The patch of arsenate reductase that this antibody covers is mostly helix, edged by a short loop. It is rich in acidic side chains, with a few basic ones and some small alanines among them. The target is the enzyme from Actinomycetes, and the sequence may be only one domain of it. Every structure and every outcome below was computed, not measured, so any of the binding calls could be wrong.

Target, arsenate reductase: MEIWHNPRCSKSRAAKQRLDDEGVEYTERRYLDDAPTAEELDHVLTLLGKEPWEIARTKEPAYPKLLEQDRAKWIAHMVANPSLIERPIIIDGDSAHIER

Starting design, antibody VH and VL: VH: QVQLQESGPGLVQPSQSLSITCTVSGFSMKPSLFHWVRQSPGKGLEWLGVILVSGTTYYNAAFISRLSISKDNSKSQVFFKMNSLQTNDTAIYFCVRFEWFDDNRNYWGQGTLVTVSA VL: DVLMTQTPLSLPVSLGDQASISCRSSQTLLKSNRSRYIEWYLQKPGQSPKLLIYKASNLASGVPDRFSGSGSGTDFTLKISRVEAADLGVYYCFQRFTPPYTFGGGTKLEIK

This is the structural model for those sequences.
């Protein structure tokens, strides 16, 4: 199990606390410091059943208001600007969800 | 055991299209992504493109206008097509398999020599 | 696109020597140690390339510990503490952080 964690996000802290309280062993990914690759983000999006623009944080300065809805272009933009990725993301084997 | 085998035409005339099939055995296609790489005496290794788990592709900018990569998970095959070949496209072409979560190994095919000659 | 420049192009050695190969990226791979998707490959004559190092410093499965990788930012180094005959061939660095991915030009490790 892996959590894509932002310690400055209250929802991300709450999700991490839930995993700790449940005694679950997990890996913490500080995705703002250790950005996902295009390969990692593509796989996580596939597990979420989502396109990249569906999980992009629209209020971020890097939000690409004029970018064509093309999966490859959006993934490339989001891995270059990881603050765009909605958080936290919980990845558990063959499943994933955004916990809000 | 994971194995990759490239199957290509060997000889191609200038301006024709190249098609190479990579057949994968010994493992599931679903968690896998595939790179295509070529090697020529003058340029060493050149990355050509990748097809991701979702089927999303990225291509080397120098090849994007004439290159297409696709896959068929049900047949355990990855397809490479390149149009408008010239003699400087003569190279050994490789398919390379990665797991998205396994960075400590990858699997290379043995490569297939493609010669572009009039 | 990120250009990867390897030096030297040819590295003549005697068996038992220490060897050092450099790879430089044309732009900073931001967050240096945490976003370092730099790989090192060895290709022996007549063989496909083999992965030696991933994420700049981690040994791939089955790679002996006389190999080490280091570096951050734009500068990356592969070292061999004691060269053996099995280590001869062409070494390539490869960035796999952001598409389009790119190889270095290669370094031939050969006997003096």

Numbering runs straight along each chain as shown. Binder residues are marked VH or VL; the others belong to the target.

In the starting design, VH lay over the helix carrying E39, D42 and H43. VH S54 bonded to D42 and R71, VH L52 packed against E39 and D42, and VH Y58 rested on A38 and A72. VL reached E39 through R96 and Y101, and E40 through Y37.

## Design 1: VH S54N/T57N

If tested, VH S54N/T57N should come out far behind the starting design, which stayed the best design so far. Both substitutions sit in CDR-H2. VH S54 had hydrogen bonds to D42 and R71, while VH T57 only grazed A72. With both changed, the model gave no pose firm enough to read contacts from. Asparagine is still polar but bulkier than serine, so crowding around VH 54 is a possible reason, though the pair was never separated.

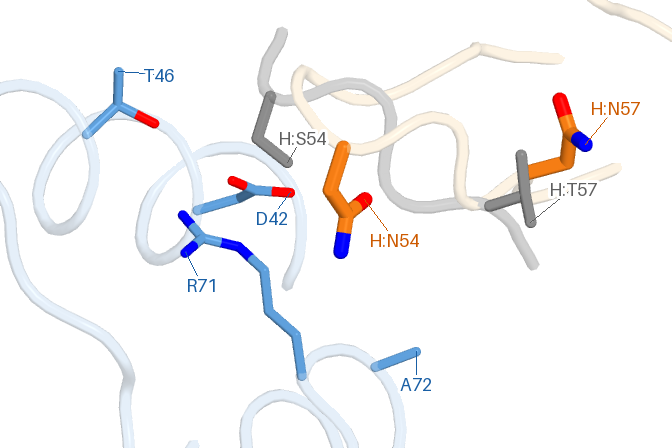
Close-up of VH S54N/T57N, with the old side chains gray, the new ones orange and the target's D42, T46, R71 and A72 blue. Throughout, dashed lines are the polar contacts of just the one model drawn; a bond that most other predictions lack is treated as absent in the text.

## Design 2: VH D103T with VL Y37R

Relative to the best design so far, VH D103T with VL Y37R was predicted to make the interaction with the target stronger. Both substitutions were carried forward. VH 103, in CDR-H3, had no steady contact before or after. In CDR-L1, VL Y37 had packed on T37 and bonded to E40. VL R37 kept the packing and added salt bridges to D34 and E40, plus a hydrogen bond to the backbone of A35, despite sitting near the like-charged R29. The pose shifted too, bringing VL K55 into a salt bridge with D34. A positive charge among acids probably helped.

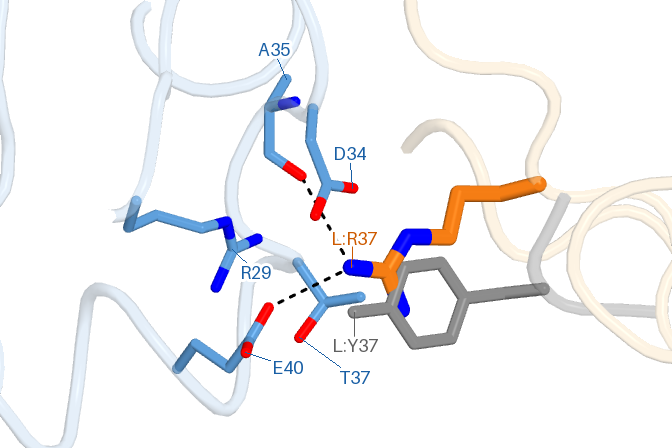
Close-up of VL Y37R, with the target's R29, D34, A35, T37 and E40.

## Design 3: VH S54N with VL S35A

Looking at VH S54N with VL S35A, the predicted verdict was strongly unfavorable, and the best design so far was kept. VH S54 was still bonding to D42 and R71. VL S35, in CDR-L1, had only light contact with D33 and A35. Again no trustworthy pose emerged, so the new contacts can't be read. The larger side chain at VH 54 may again have fitted poorly, but the VL change came along with it.

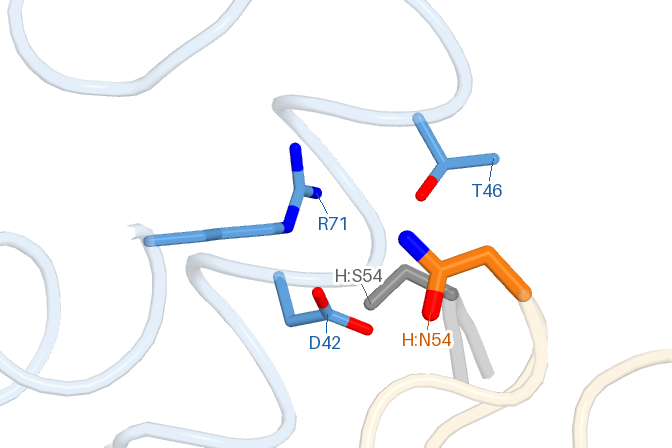
Close-up of VH S54N, laid onto the earlier design's pose, with the target's D42, T46 and R71.

## Design 4: VH H35T with VL T98W/P99I

If tested, VH H35T with VL T98W/P99I should come out about level with the best design so far, which was not replaced. In CDR-H1, VH H35 lost its hydrogen bond to E39 on becoming threonine. In CDR-L3, VL T98 gave up a bond to the backbone of A76, and tryptophan packed on A80 instead. VL P99 had packed on A38 and A76; isoleucine made only slight contact with A38. The pose shifted, and VL S32 and S35 gained hydrogen bonds to D34. These gains may have offset the losses.

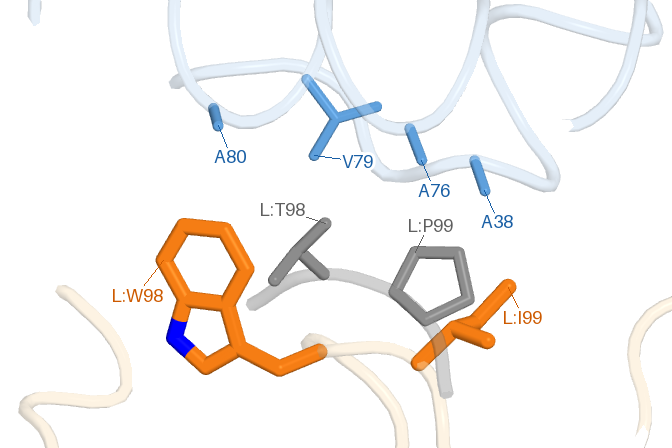
Close-up of VL T98W/P99I, with the target's A38, A76, V79 and A80.

## Design 5: VH L33K with VL R96W

Relative to the best design so far, VH L33K with VL R96W was predicted to make the interaction much weaker, so neither was kept. VH L33, in CDR-H1, had packed on E39. VL R96, in CDR-L3, had a salt bridge with the same residue. The model found no reliable pose for the pair. Lysine could in principle pair with E39, but tryptophan can't replace arginine's charge, and that loss is one plausible reason for the result.

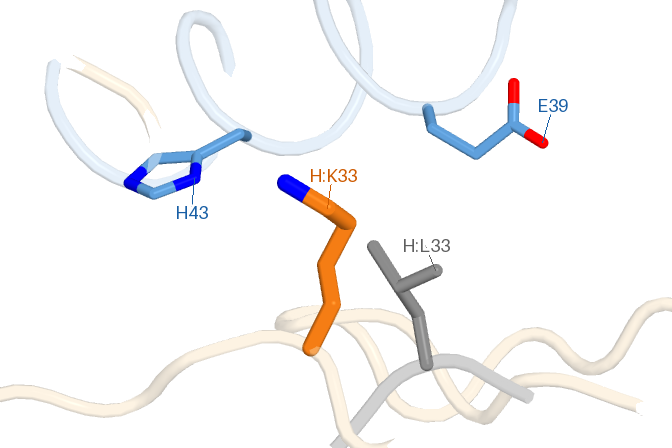
Close-up of VH L33K, with the target's E39 and H43.

## Design 6: VH L33G/N104Y with VL S35N

Looking at VH L33G/N104Y with VL S35N, the predicted verdict was favorable, and all three substitutions were carried forward. The contacts don't plainly say why. VH G33 kept only a trace of the leucine's packing on E39. VH 104, in CDR-H3, had no steady contact either way, and VL N35 lost the serine's faint touches. Elsewhere, VH W100 now packed on E39 and VH T56 on R71, while VL R37 lost its salt bridge with E40. The smaller residue at VH 33 may have given its neighbors room, but no variant isolates it.

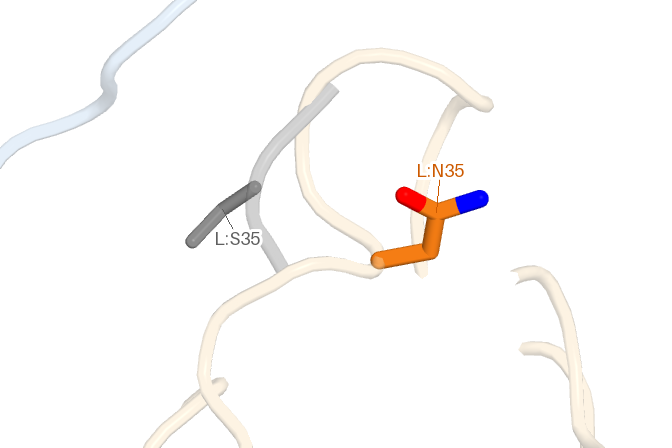
Close-up of VL S35N, with the old binder laid onto the new pose and no target residue close enough to be drawn.

## Design 7: VH G33D/L52I with VL R34T

If tested, VH G33D/L52I with VL R34T should come out far behind the best design so far, which stood. VH D33 gained a hydrogen bond and packing with H43. VH I52 kept the leucine's packing on E39 and D42. VL R34, which had only brushed L32, became a threonine bonded to the backbone of E28. The whole pose was different, so these local gains say little. Adding an acid and removing a base runs against an acidic surface, which may be part of the reason.

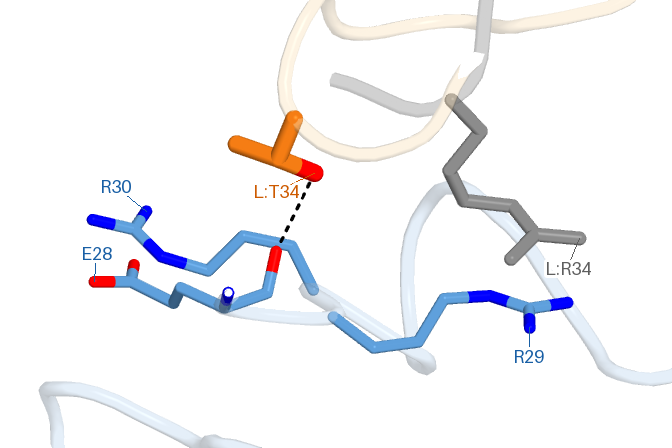
Close-up of VL R34T, with the old binder laid onto the new pose and the target's E28, R29 and R30.

## Design 8: VH S54G/Y58G

Relative to the best design so far, VH S54G/Y58G was predicted to make the interaction much weaker, and it was dropped. VH S54 had bonded to D42 and R71; VH Y58 had packed on A72 and bonded to its backbone. Glycine has no side chain to do either job, and the model no longer settled on a credible pose. Losing both sets of side-chain contacts is a likely reason, though their shares can't be divided.

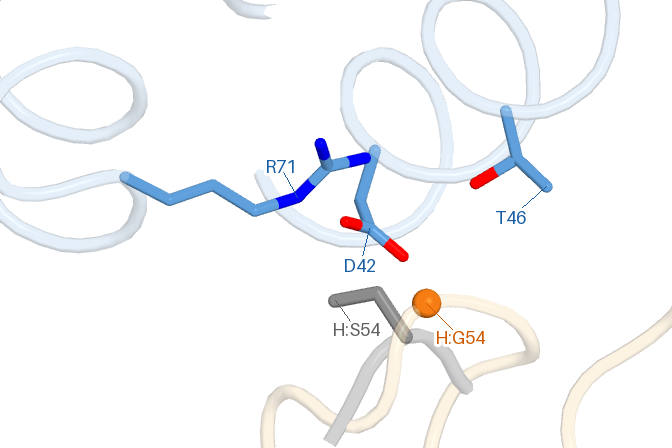
Close-up of VH S54G, with the target's D42, T46 and R71.

## Design 9: VH P31I/L52R/W100M

Looking at VH P31I/L52R/W100M, the predicted verdict was strongly unfavorable, and the best design so far stayed in place. Yet several contacts looked sound. VH I31 swapped proline's packing on H43 for a backbone hydrogen bond to it. VH R52 formed a salt bridge with E39 and still packed on D42. VH M100 kept E39, E40 and H43 but lost T37. VH F101 also gained contacts with E40. Against that, VH T56 lost its contacts with R71 and VH H35 its hydrogen bond to E39. These losses may have contributed, but they don't fully explain so large a drop.

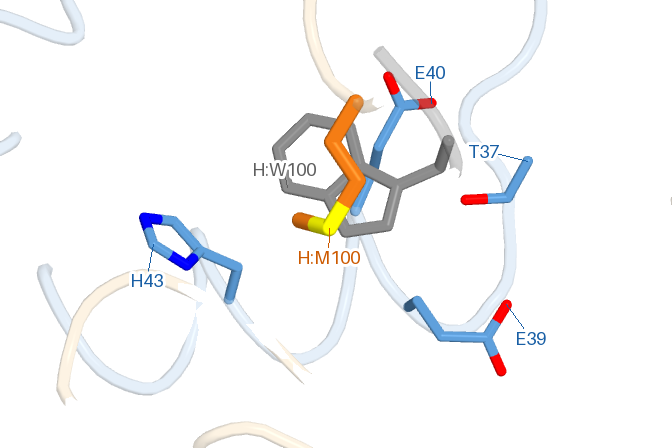
Close-up of VH W100M, with the target's T37, E39, E40 and H43.

## Design 10: VH S54D with VL N33Y

If tested, VH S54D with VL N33Y should come out far behind the best design so far, which was retained. VH D54 made a salt bridge with R71 but also placed its negative charge near that of D42, where serine had made hydrogen bonds. VH T56 lost its bond to R71. VL 33, in CDR-L1, had little contact before and none steady after. Repulsion between the two acids is the likeliest reason.

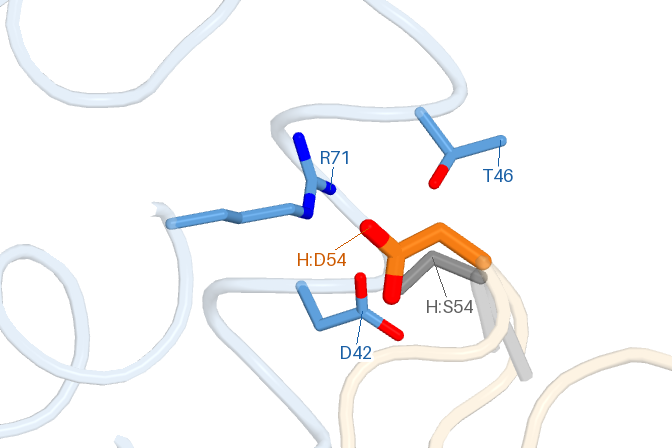
Close-up of VH S54D, with the target's D42, T46 and R71.

## Design 11: VH S54N with VL T98V

Relative to the best design so far, VH S54N with VL T98V was predicted to make the interaction much weaker, so it went no further. This time the pose could be read. VH N54 still bonded to D42 and packed on R71, but lost the backbone bond to D42 and the hydrogen bond to R71. VL V98 lost threonine's bond to the backbone of A76, keeping only light contacts nearby. Valine's side chain can't form hydrogen bonds, so both substitutions may have cost something.

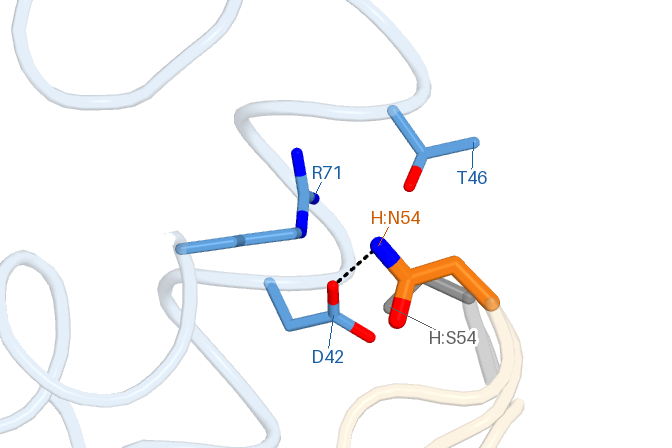
Close-up of VH S54N, with the target's D42, T46 and R71.

## Design 12: VH L52Y/T57S with VL R37Y

Looking at VH L52Y/T57S with VL R37Y, the predicted verdict was strongly unfavorable, and nothing was carried forward. VH L52 had packed on E39 and D42, VH T57 had scarcely met A72, and VL R37 had a salt bridge with D34. No dependable pose came back. Losing the arginine's charge may have hurt, but the starting design also had tyrosine at VL 37 and held a pose, so that change alone may not account for the result.

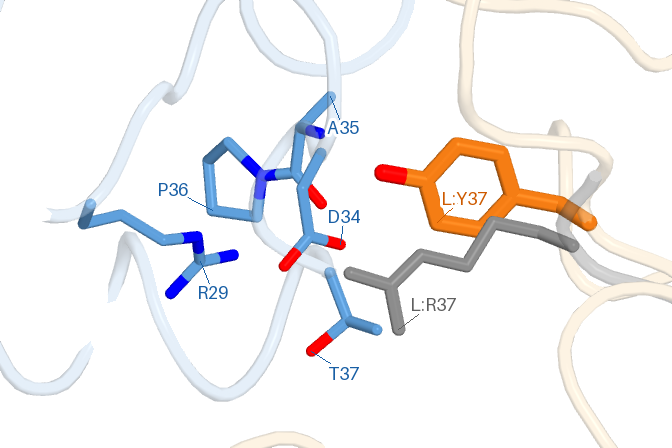
Close-up of VL R37Y, laid onto the earlier design's pose, with the target's R29, D34, A35, P36 and T37.

## Design 13: VH T56I with VL L30S

If tested, VH T56I with VL L30S should come out about level with the best design so far, which was left unchanged. VH T56 had bonded to R71 and packed on R71 and A72. Isoleucine lost the bond but kept the packing, which may be why little changed. VL L30, in CDR-L1, had only skimmed A80, and serine had no steady contact.

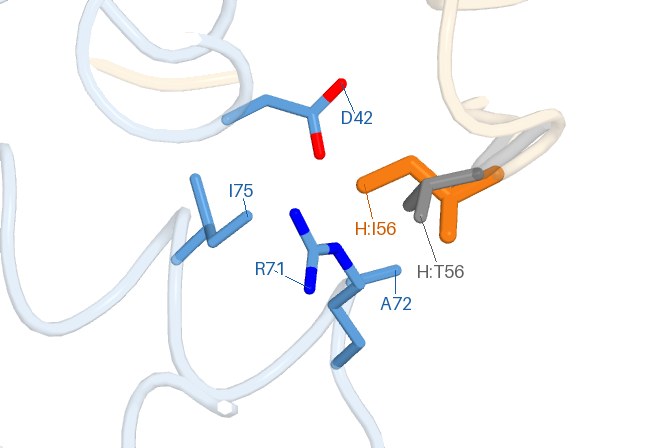
Close-up of VH T56I, with the target's D42, R71, A72 and I75.

## Design 14: VH W100L/R105P

Relative to the best design so far, VH W100L/R105P was predicted to make the interaction stronger, and both substitutions were carried forward. Both lie in CDR-H3. VH W100 had packed on T37, E39, E40 and H43; leucine kept only E39. VH 105 had no steady contact before or after. In exchange, VH F101 packed on E40 and H43 and made a backbone hydrogen bond to E40. The smaller leucine may have let VH F101 in. The gain came even though VL R37 lost its contacts with D34 and the backbone of A35.

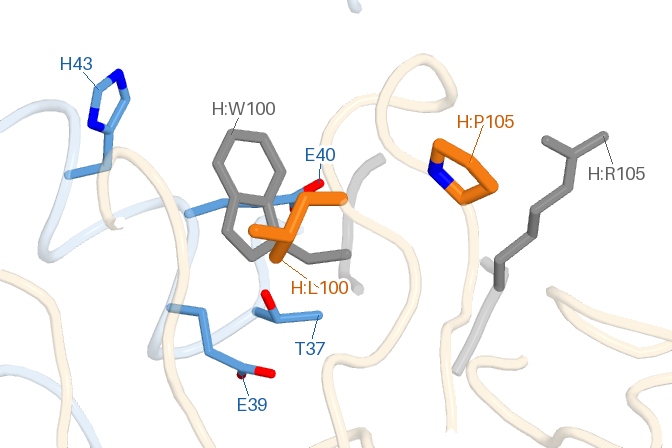
Close-up of VH W100L/R105P, with the target's T37, E39, E40 and H43.

## Design 15: VH L52F/V53A

Looking at VH L52F/V53A, the predicted verdict was strongly unfavorable, and the best design so far was kept. The contacts don't explain it. VH F52 still packed on E39 and D42 and added A38, while VH A53 kept the backbone bond to D42. VH L100 even gained packing on E40. Phenylalanine's bulk may strain the fit in a way a contact list doesn't show.

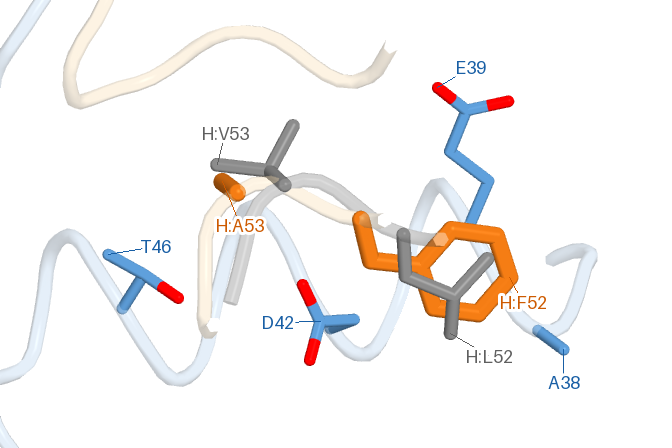
Close-up of VH L52F/V53A, with the target's A38, E39, D42 and T46.

## Design 16: VH F98M with VL L30V

If tested, VH F98M with VL L30V should come out about level with the best design so far, which again stood. VH 98, in CDR-H3, lightly touched E39 as either residue. VL L30 had just reached A80, and valine made no steady contact. Neither position had much contact to lose, which fits the small effect.

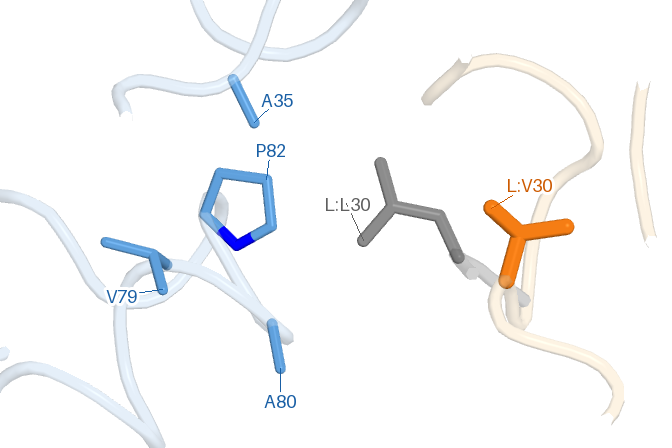
Close-up of VL L30V, with the target's A35, V79, A80 and P82.

## What this target wants from a binder

The best design overall was design 14, predicted to bind far better than the start. It carries VH L33G/W100L/D103T/N104Y/R105P and VL S35N/Y37R.

Best design, VH and VL: VH: QVQLQESGPGLVQPSQSLSITCTVSGFSMKPSGFHWVRQSPGKGLEWLGVILVSGTTYYNAAFISRLSISKDNSKSQVFFKMNSLQTNDTAIYFCVRFELFDTYPNYWGQGTLVTVSA VL: DVLMTQTPLSLPVSLGDQASISCRSSQTLLKSNRNRRIEWYLQKPGQSPKLLIYKASNLASGVPDRFSGSGSGTDFTLKISRVEAADLGVYYCFQRFTPPYTFGGGTKLEIK

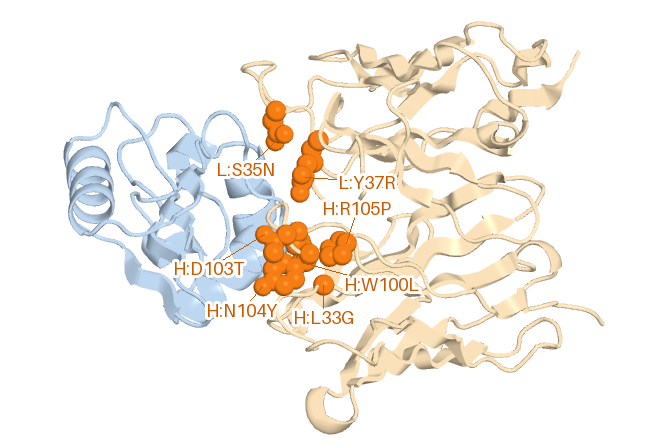
The whole final complex, with the target pale blue, the binder pale orange and the side chains that differ from the start shown as orange spheres.

The predictions favor a small, polar residue at VH 54, between D42 and R71. Asparagine, glycine and aspartate there all appeared in designs that fell far behind, though always with a partner substitution. They also favor leucine at VH 52, against E39 and D42: designs with isoleucine, arginine, tyrosine or phenylalanine all did much worse, again in combination. VH Y58, against A38 and A72, looks worth keeping, on the evidence of one paired loss.

Around the acids, positive charge from VL suits the surface. VL R37 arrived with a gain and pairs with E40 in the final model, while VL R96 pairs with E39 and VL K55 with D34. New acids near D42 or H43 are best avoided, since both designs that added one fell far behind.

In CDR-H3, leucine at VH 100 beside VH F101 is favored over tryptophan, although VH R105P came with it. Glycine at VH 33 came with a gain, and lysine and aspartate there with large losses, but none was tested alone. VH 56, VH 98 and VL 30 seem more forgiving: the changes tried there left the prediction about level, so they offer room to vary the sequence rather than a clear route to stronger binding.